The binder covers a patch made mostly of loops, with a few strand and helix residues alongside, on a toxin from the Terrabacteria group of bacteria, or possibly on one domain of that toxin.

Target sequence: MSKSISGHFSGTNGYRSQLIQELKDNNIKFSEKDIQFITKDKTGQIVWLETGNSIAGLKHILDGNGMTKGHANDFQRAFGISRSEVPTYIEKIISNGSIVNNQLKPIGKRMGYERTYYYNGDYFVVTGIGTNGYIVSAYPKRIRK

Starting binder, a 93-residue minibinder: MTKEEKFIERMRKYAEELAEAYVEDKNKGQEFALEDLLEDKGERVGRINLGEEDQFDDDEELEPLSPEQEEKAEKRKKLFQKFYLDSIEKLEQ

The structures and effects on binding described here are a model's predictions, presumably sensible but not measured.

At the start, the binder's first helix runs along a target loop, with F7, R10 and Y14 gathered around the target's M67, while A21 and D25 meet the target's N53. The second helix reaches the target's I55 and G108. A later binder loop pairs its backbone with the target's M67 and K69 through F56, and its D59 hydrogen bonds to the target's H60, H71 and S137. Each candidate is made from the best design so far and compared with it.

The first candidate changes Y to D at position 14, in the first helix, and is predicted to bind more weakly. The tyrosine lies against the target's N65, M67 and T68, and the variant cannot be placed reliably. A short, charged aspartate is probably a poor substitute for a broad ring beside methionine.

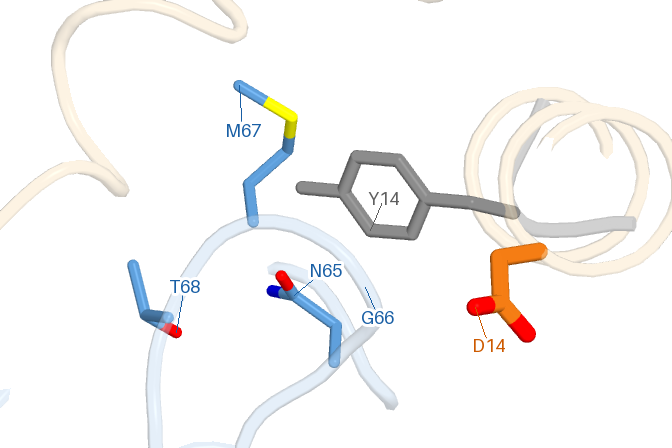
Y to D at position 14 near target N65, M67 and T68, with the old side chain gray, the new one orange and target residues blue. Throughout, dashed lines are the polar contacts of just the one model drawn; the discussion ignores those that don't recur across predictions.

Changing L to Q at position 37, in the second helix, gives a poorer predicted binder. The leucine rests on the target's I55, and with glutamine the binding arrangement is uncertain. A polar amide presumably covers that hydrophobic side chain less well.

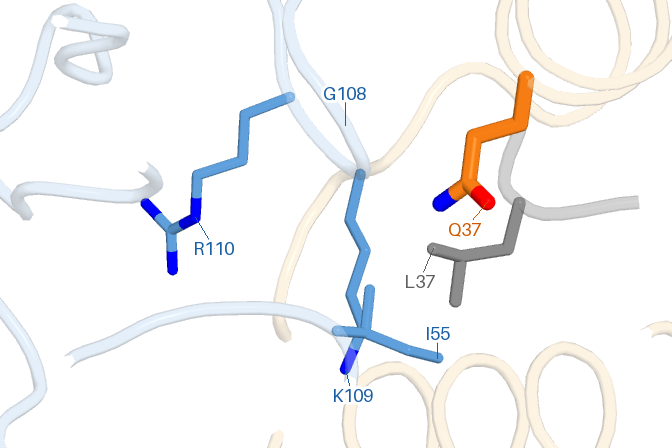
L to Q at position 37, with target I55, G108, K109 and R110.

Next come G to K at position 29, in a loop, and E to M at position 35, in the second helix. Together they are predicted to bind much more weakly. The glycine grazes the target's K29 and the glutamate its K109, and no dependable pose emerges afterward. Adding positive charge and removing negative charge near lysines could both hurt, but the effects cannot be separated.

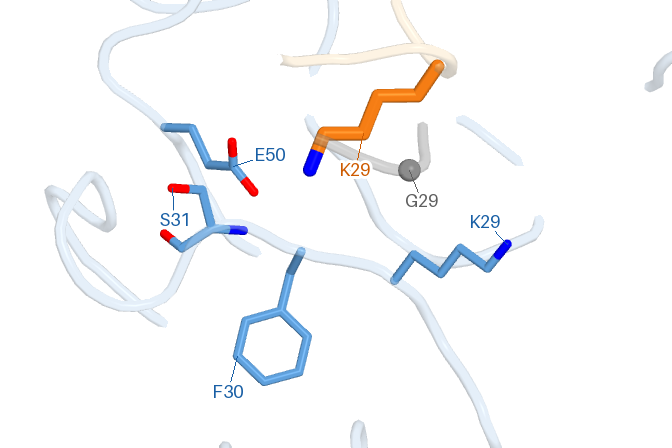
G to K at position 29, overlaid on the earlier pose, with target K29, F30, S31 and E50.

With A to D at position 33, in the loop before the second helix, the candidate is predicted to bind more tightly. The alanine has no consistent partner, whereas the aspartate brushes the target's K109. Elsewhere, binder E24 and Q30 gain hydrogen bonds to the target's N53 and N132, respectively, while binder E61 loses its salt bridge to the target's K105. Negative charge near a lysine may help, as may the new bonds. This becomes the best design so far, and D33 is carried forward.

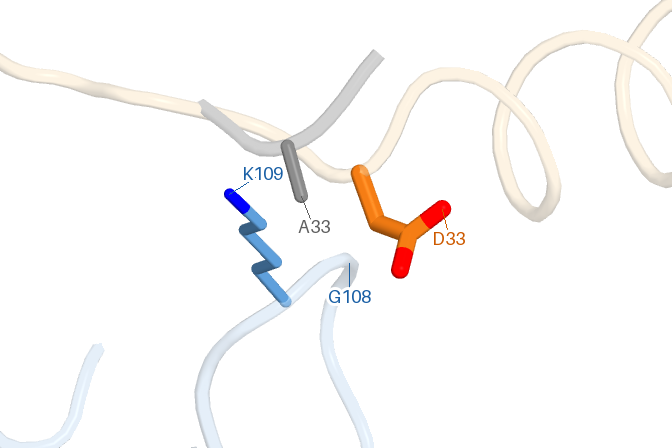
A to D at position 33, with target G108 and K109.

Changing E to K at position 17, in the first helix, makes a far poorer predicted binder. The glutamate sits against the target's S54; the lysine meets N65 instead, and the binder shifts. Binder R10, E24 and Q30 lose their hydrogen bonds to the target's G66, N53 and N132. The acidic side chain may help keep this helix in position.

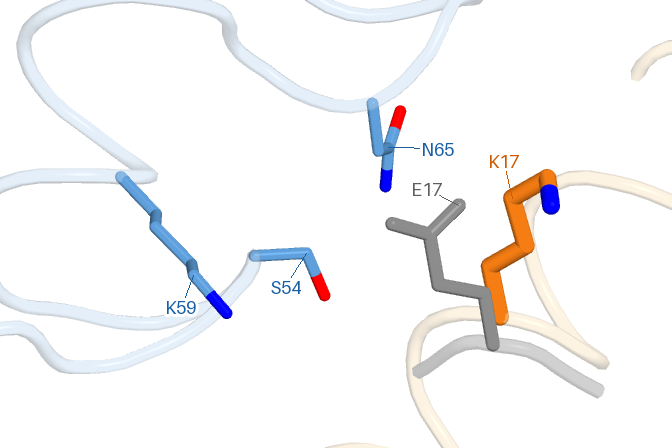
E to K at position 17, with target S54, K59 and N65.

The pairing of L to M at position 18, in the first helix, with Q to L at position 30, in the following loop, is predicted to bind more weakly. Methionine makes fuller contact with the target's I55 than leucine does. At position 30, leucine still meets the target's Y134 but cannot make glutamine's hydrogen bonds to R110, N132 and the K29 backbone. That loss is a plausible cause, though neither edit is tested alone.

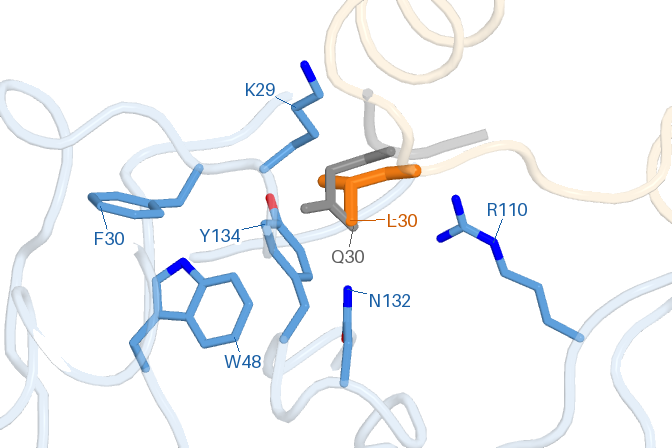
Q to L at position 30, with target K29, R110, N132 and Y134.

Predicted binding is much weaker after E to D at position 24, in the first helix. The glutamate hydrogen bonds to the target's N53, and the variant has no trustworthy placement. Aspartate keeps the charge but is one carbon shorter and less suited to helices, so reach or helix stability may matter.

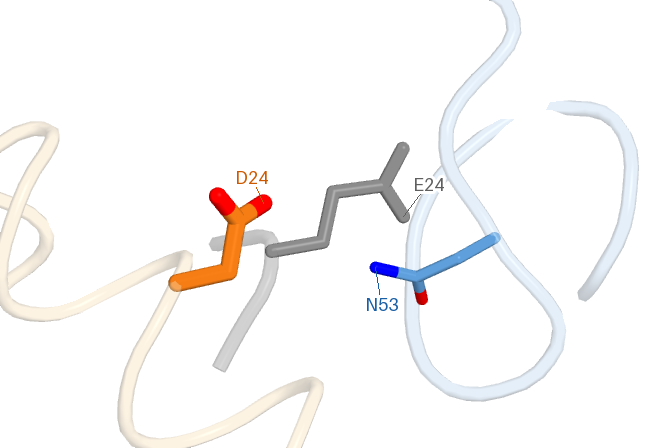
E to D at position 24, with target N53.

Another candidate combines D to E at position 40, in the second helix, with E to D at position 52, in a loop, and is a far poorer predicted binder. Neither original residue holds a steady contact with the target, and the new complex is too uncertain to inspect. The contacts do not explain this result.

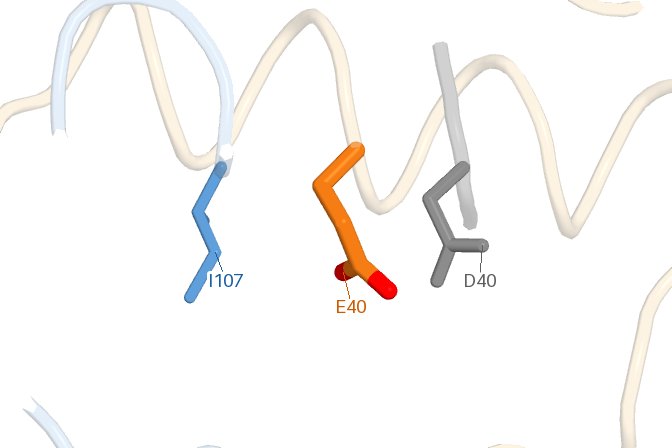
D to E at position 40, with target I107.

With D to G at position 25, in the first helix, the design is predicted to bind far more weakly. The aspartate hydrogen bonds to the target's N53, while glycine has no lasting contact. Binder E24 also loses N53, and binder Q30 loses its bonds to the target's N132 and K29 backbone. In this sequence, removing the side chain seems to loosen a whole polar network.

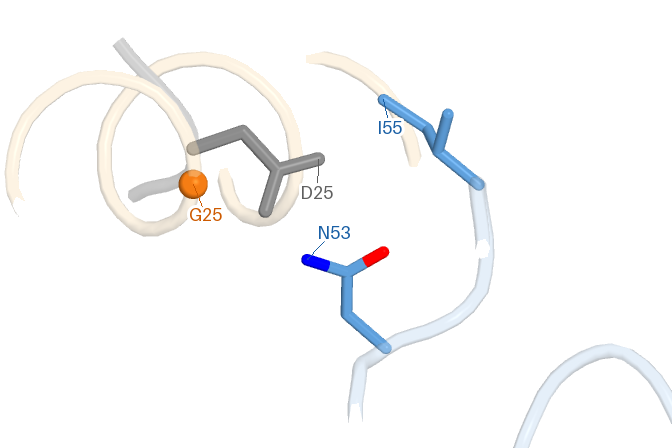
D to G at position 25, with target N53 and I55.

Changing R to L at position 10, in the first helix, also gives a much poorer predicted binder. Arginine lies along the target's M67 and hydrogen bonds to the G66 backbone. The variant's pose is unresolved, but a leucine side chain cannot donate that bond, which may explain the drop.

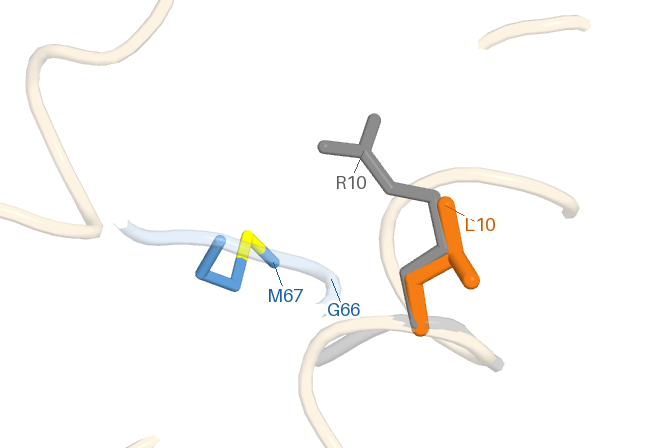
R to L at position 10, overlaid on the earlier pose, with target G66 and M67.

The candidate with N to D at position 27, in the first helix, and D to E at position 40 is predicted to bind much more weakly. Position 27 goes from no regular contact to skimming the target's K29, and position 40 still has no partner. Binder L18 and E31 gain contacts with the target's I55 and R110, but binder E17, E24 and Q30 lose theirs with S54, N53 and the K29 backbone. Which edit drives this rearrangement is unclear.

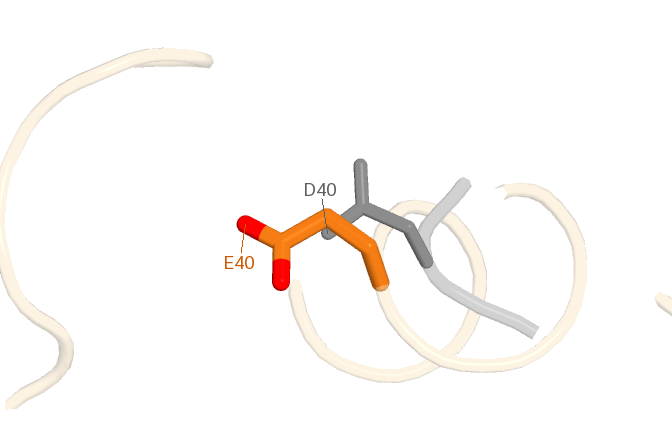
D to E at position 40, with no target residue near enough to draw.

Combining D to G at position 25 with D to E at position 40 yields a far poorer predicted binder. Glycine only grazes the target's N53, and position 40 remains unengaged. Binder Q30 now bonds to N53, and binder E35 and D36 engage the target's K109, yet the bonds from E24 and Q30 that vanish with the glycine alone vanish again. The new contacts apparently do not compensate.

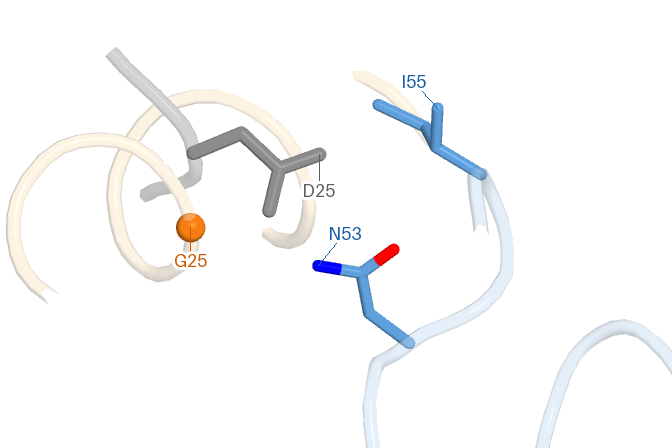
D to G at position 25, with target N53 and I55.

Two loop edits, I to F at position 48 and E to D at position 52, leave predicted binding about the same. The isoleucine touches the target's M67, whereas the phenylalanine has no steady partner here, and position 52 has none either way. Binder Q30 loses its bond to the target's N132. These losses seem tolerable, but neither edit is kept.

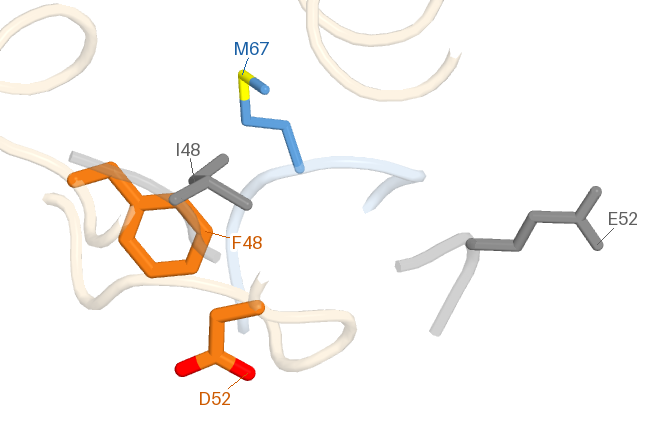
I to F at position 48 and E to D at position 52, with target M67.

Now D to G at position 25 joins I to F at position 48, and the candidate is predicted to bind more tightly. Glycine gives up the hydrogen bond to the target's N53, and phenylalanine, like isoleucine before it, rests against the target's M67. Binder E24 loses N53 too, but the backbone of binder A21 now bonds to it. Binder K28 settles against the target's S31, albeit near the like-charged K33, while binder R10 leaves the target's M67 and Q30 lets go of the K29 backbone.

Neither edit helps in its earlier settings, so the gain seems to depend on the combination, perhaps because glycine allows a different fit that the larger ring supports. Both are carried forward with D33 in the new best design so far.

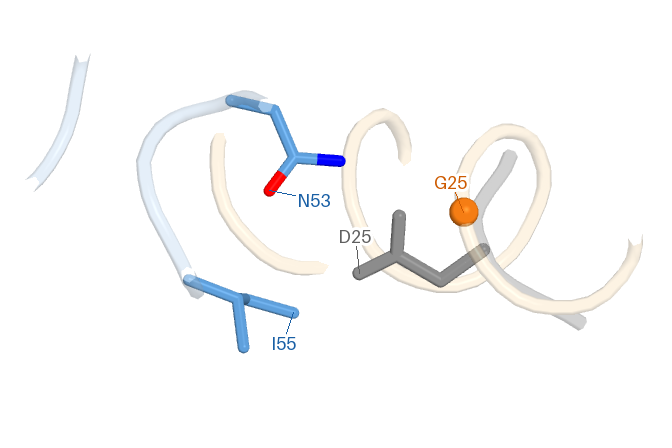
D to G at position 25, with target N53 and I55.

With E to Q at position 17 and D to E at position 36, in the second helix, predicted binding is far weaker. Position 17 goes from lying against the target's S54 and N65 to only brushing them. Position 36 trades the target's G108, K109 and R110 for I107. Binder K28, G29 and Q30 also lose contacts, and either edit could be responsible.

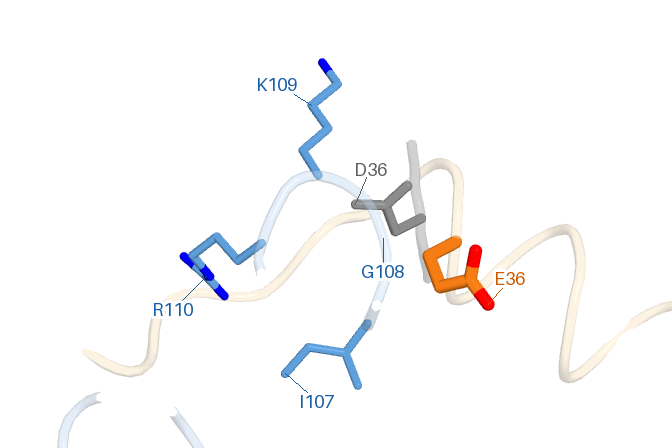
D to E at position 36, with target I107, G108, K109 and R110.

On its own, E to Q at position 17 makes a much poorer predicted binder. Contact with the target's S54 and N65 again fades, so this edit needs no help from position 36 to cause a large drop. Glutamine is close to glutamate in size, and lysine also fares badly, suggesting that the negative charge matters, although no salt bridge accounts for it.

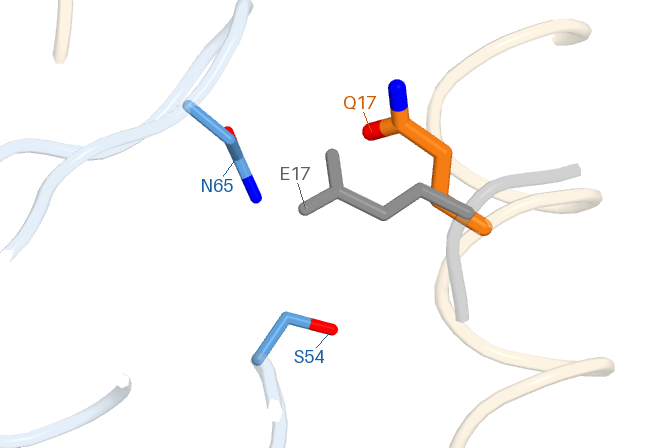
E to Q at position 17, with target S54 and N65.

After G to H at position 25, the design is predicted to bind much more weakly. Where glycine skims the target's N53, histidine hydrogen bonds to it and also contacts G52. However, binder K28, G29 and Q30 lose their contacts with the target's S31, N132 and N53, respectively. The ring may displace the neighboring binder loop, costing more than its own bond returns.

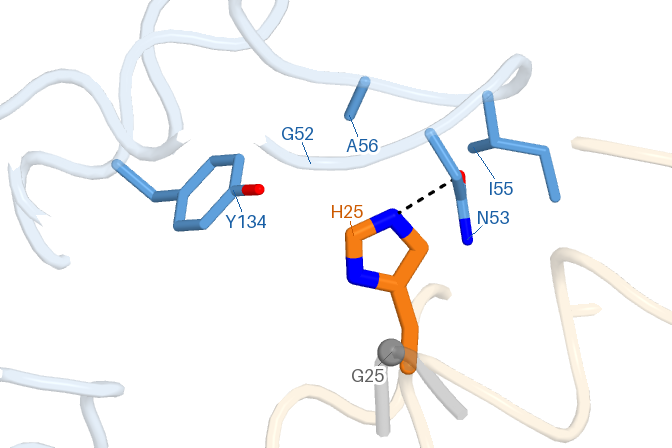
G to H at position 25, with target G52, N53, I55 and Y134.

Changing K to R at position 28 and G to K at position 29, both in that loop, gives a far poorer predicted binder. The original lysine forms a salt bridge with the target's D34, and the glycine backbone bonds to the target's N132. The variant cannot be positioned with confidence. Both candidates with lysine at position 29 fare badly, hinting that the loop needs glycine's small size or flexibility, but each carries another edit.

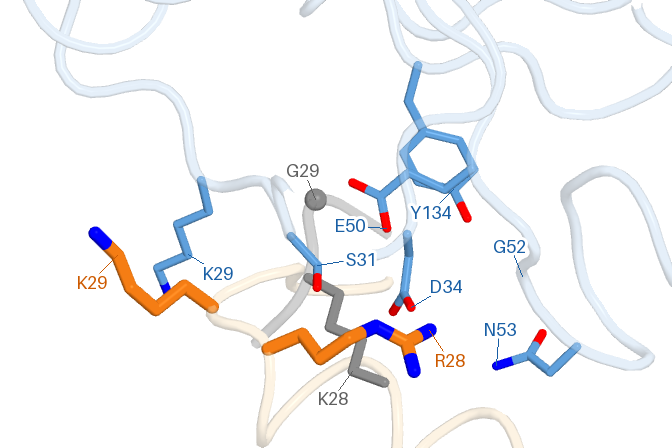
K to R at position 28 and G to K at position 29, overlaid on the earlier pose, with target K29, S31, D34 and E50.

The best design overall carries D to G at position 25, A to D at position 33 and I to F at position 48. It is predicted to bind far more tightly than the start, and its interface is modelled with confidence.

Final sequence: MTKEEKFIERMRKYAEELAEAYVEGKNKGQEFDLEDLLEDKGERVGRFNLGEEDQFDDDEELEPLSPEQEEKAEKRKKLFQKFYLDSIEKLEQ

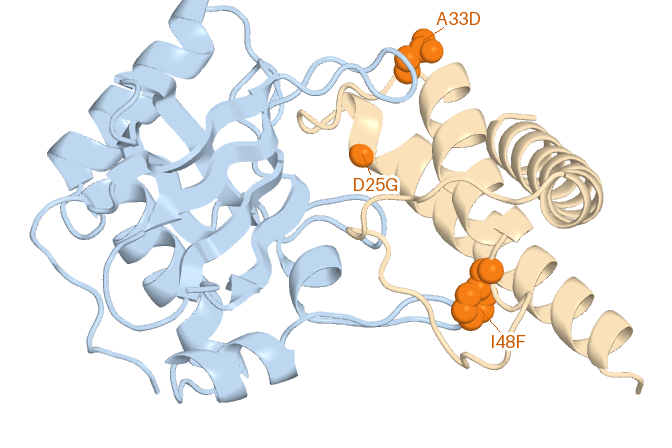
The whole final complex, with the target pale blue, the binder pale orange and side chains that differ from the start as orange spheres.

The predictions favor a binder that surrounds the target's M67 with hydrophobic and aromatic side chains, here F7, M11, Y14, V45, F48 and F56, and covers the target's I55 with A21, F32 and L37. Among the binder's polar residues, they favor R10 bonding to the target's G66 backbone, glutamates at positions 17 and 24, Q30 bonding to the target's N53, A56 and Y134, and aspartate at position 33 beside the target's basic K109 and R110. The backbone pairing of binder F56 and the hydrogen bonds of binder D59 persist from start to finish, though neither position is tested.

Glycine at binder position 25 is favored only alongside phenylalanine at 48, and histidine there is disfavored. The predictions also argue against polar replacements at binder positions 14 and 37, leucine at 10, loss of the negative charge at 17, a shorter side chain at 24 and, less certainly, lysine at 29 or leucine at 30.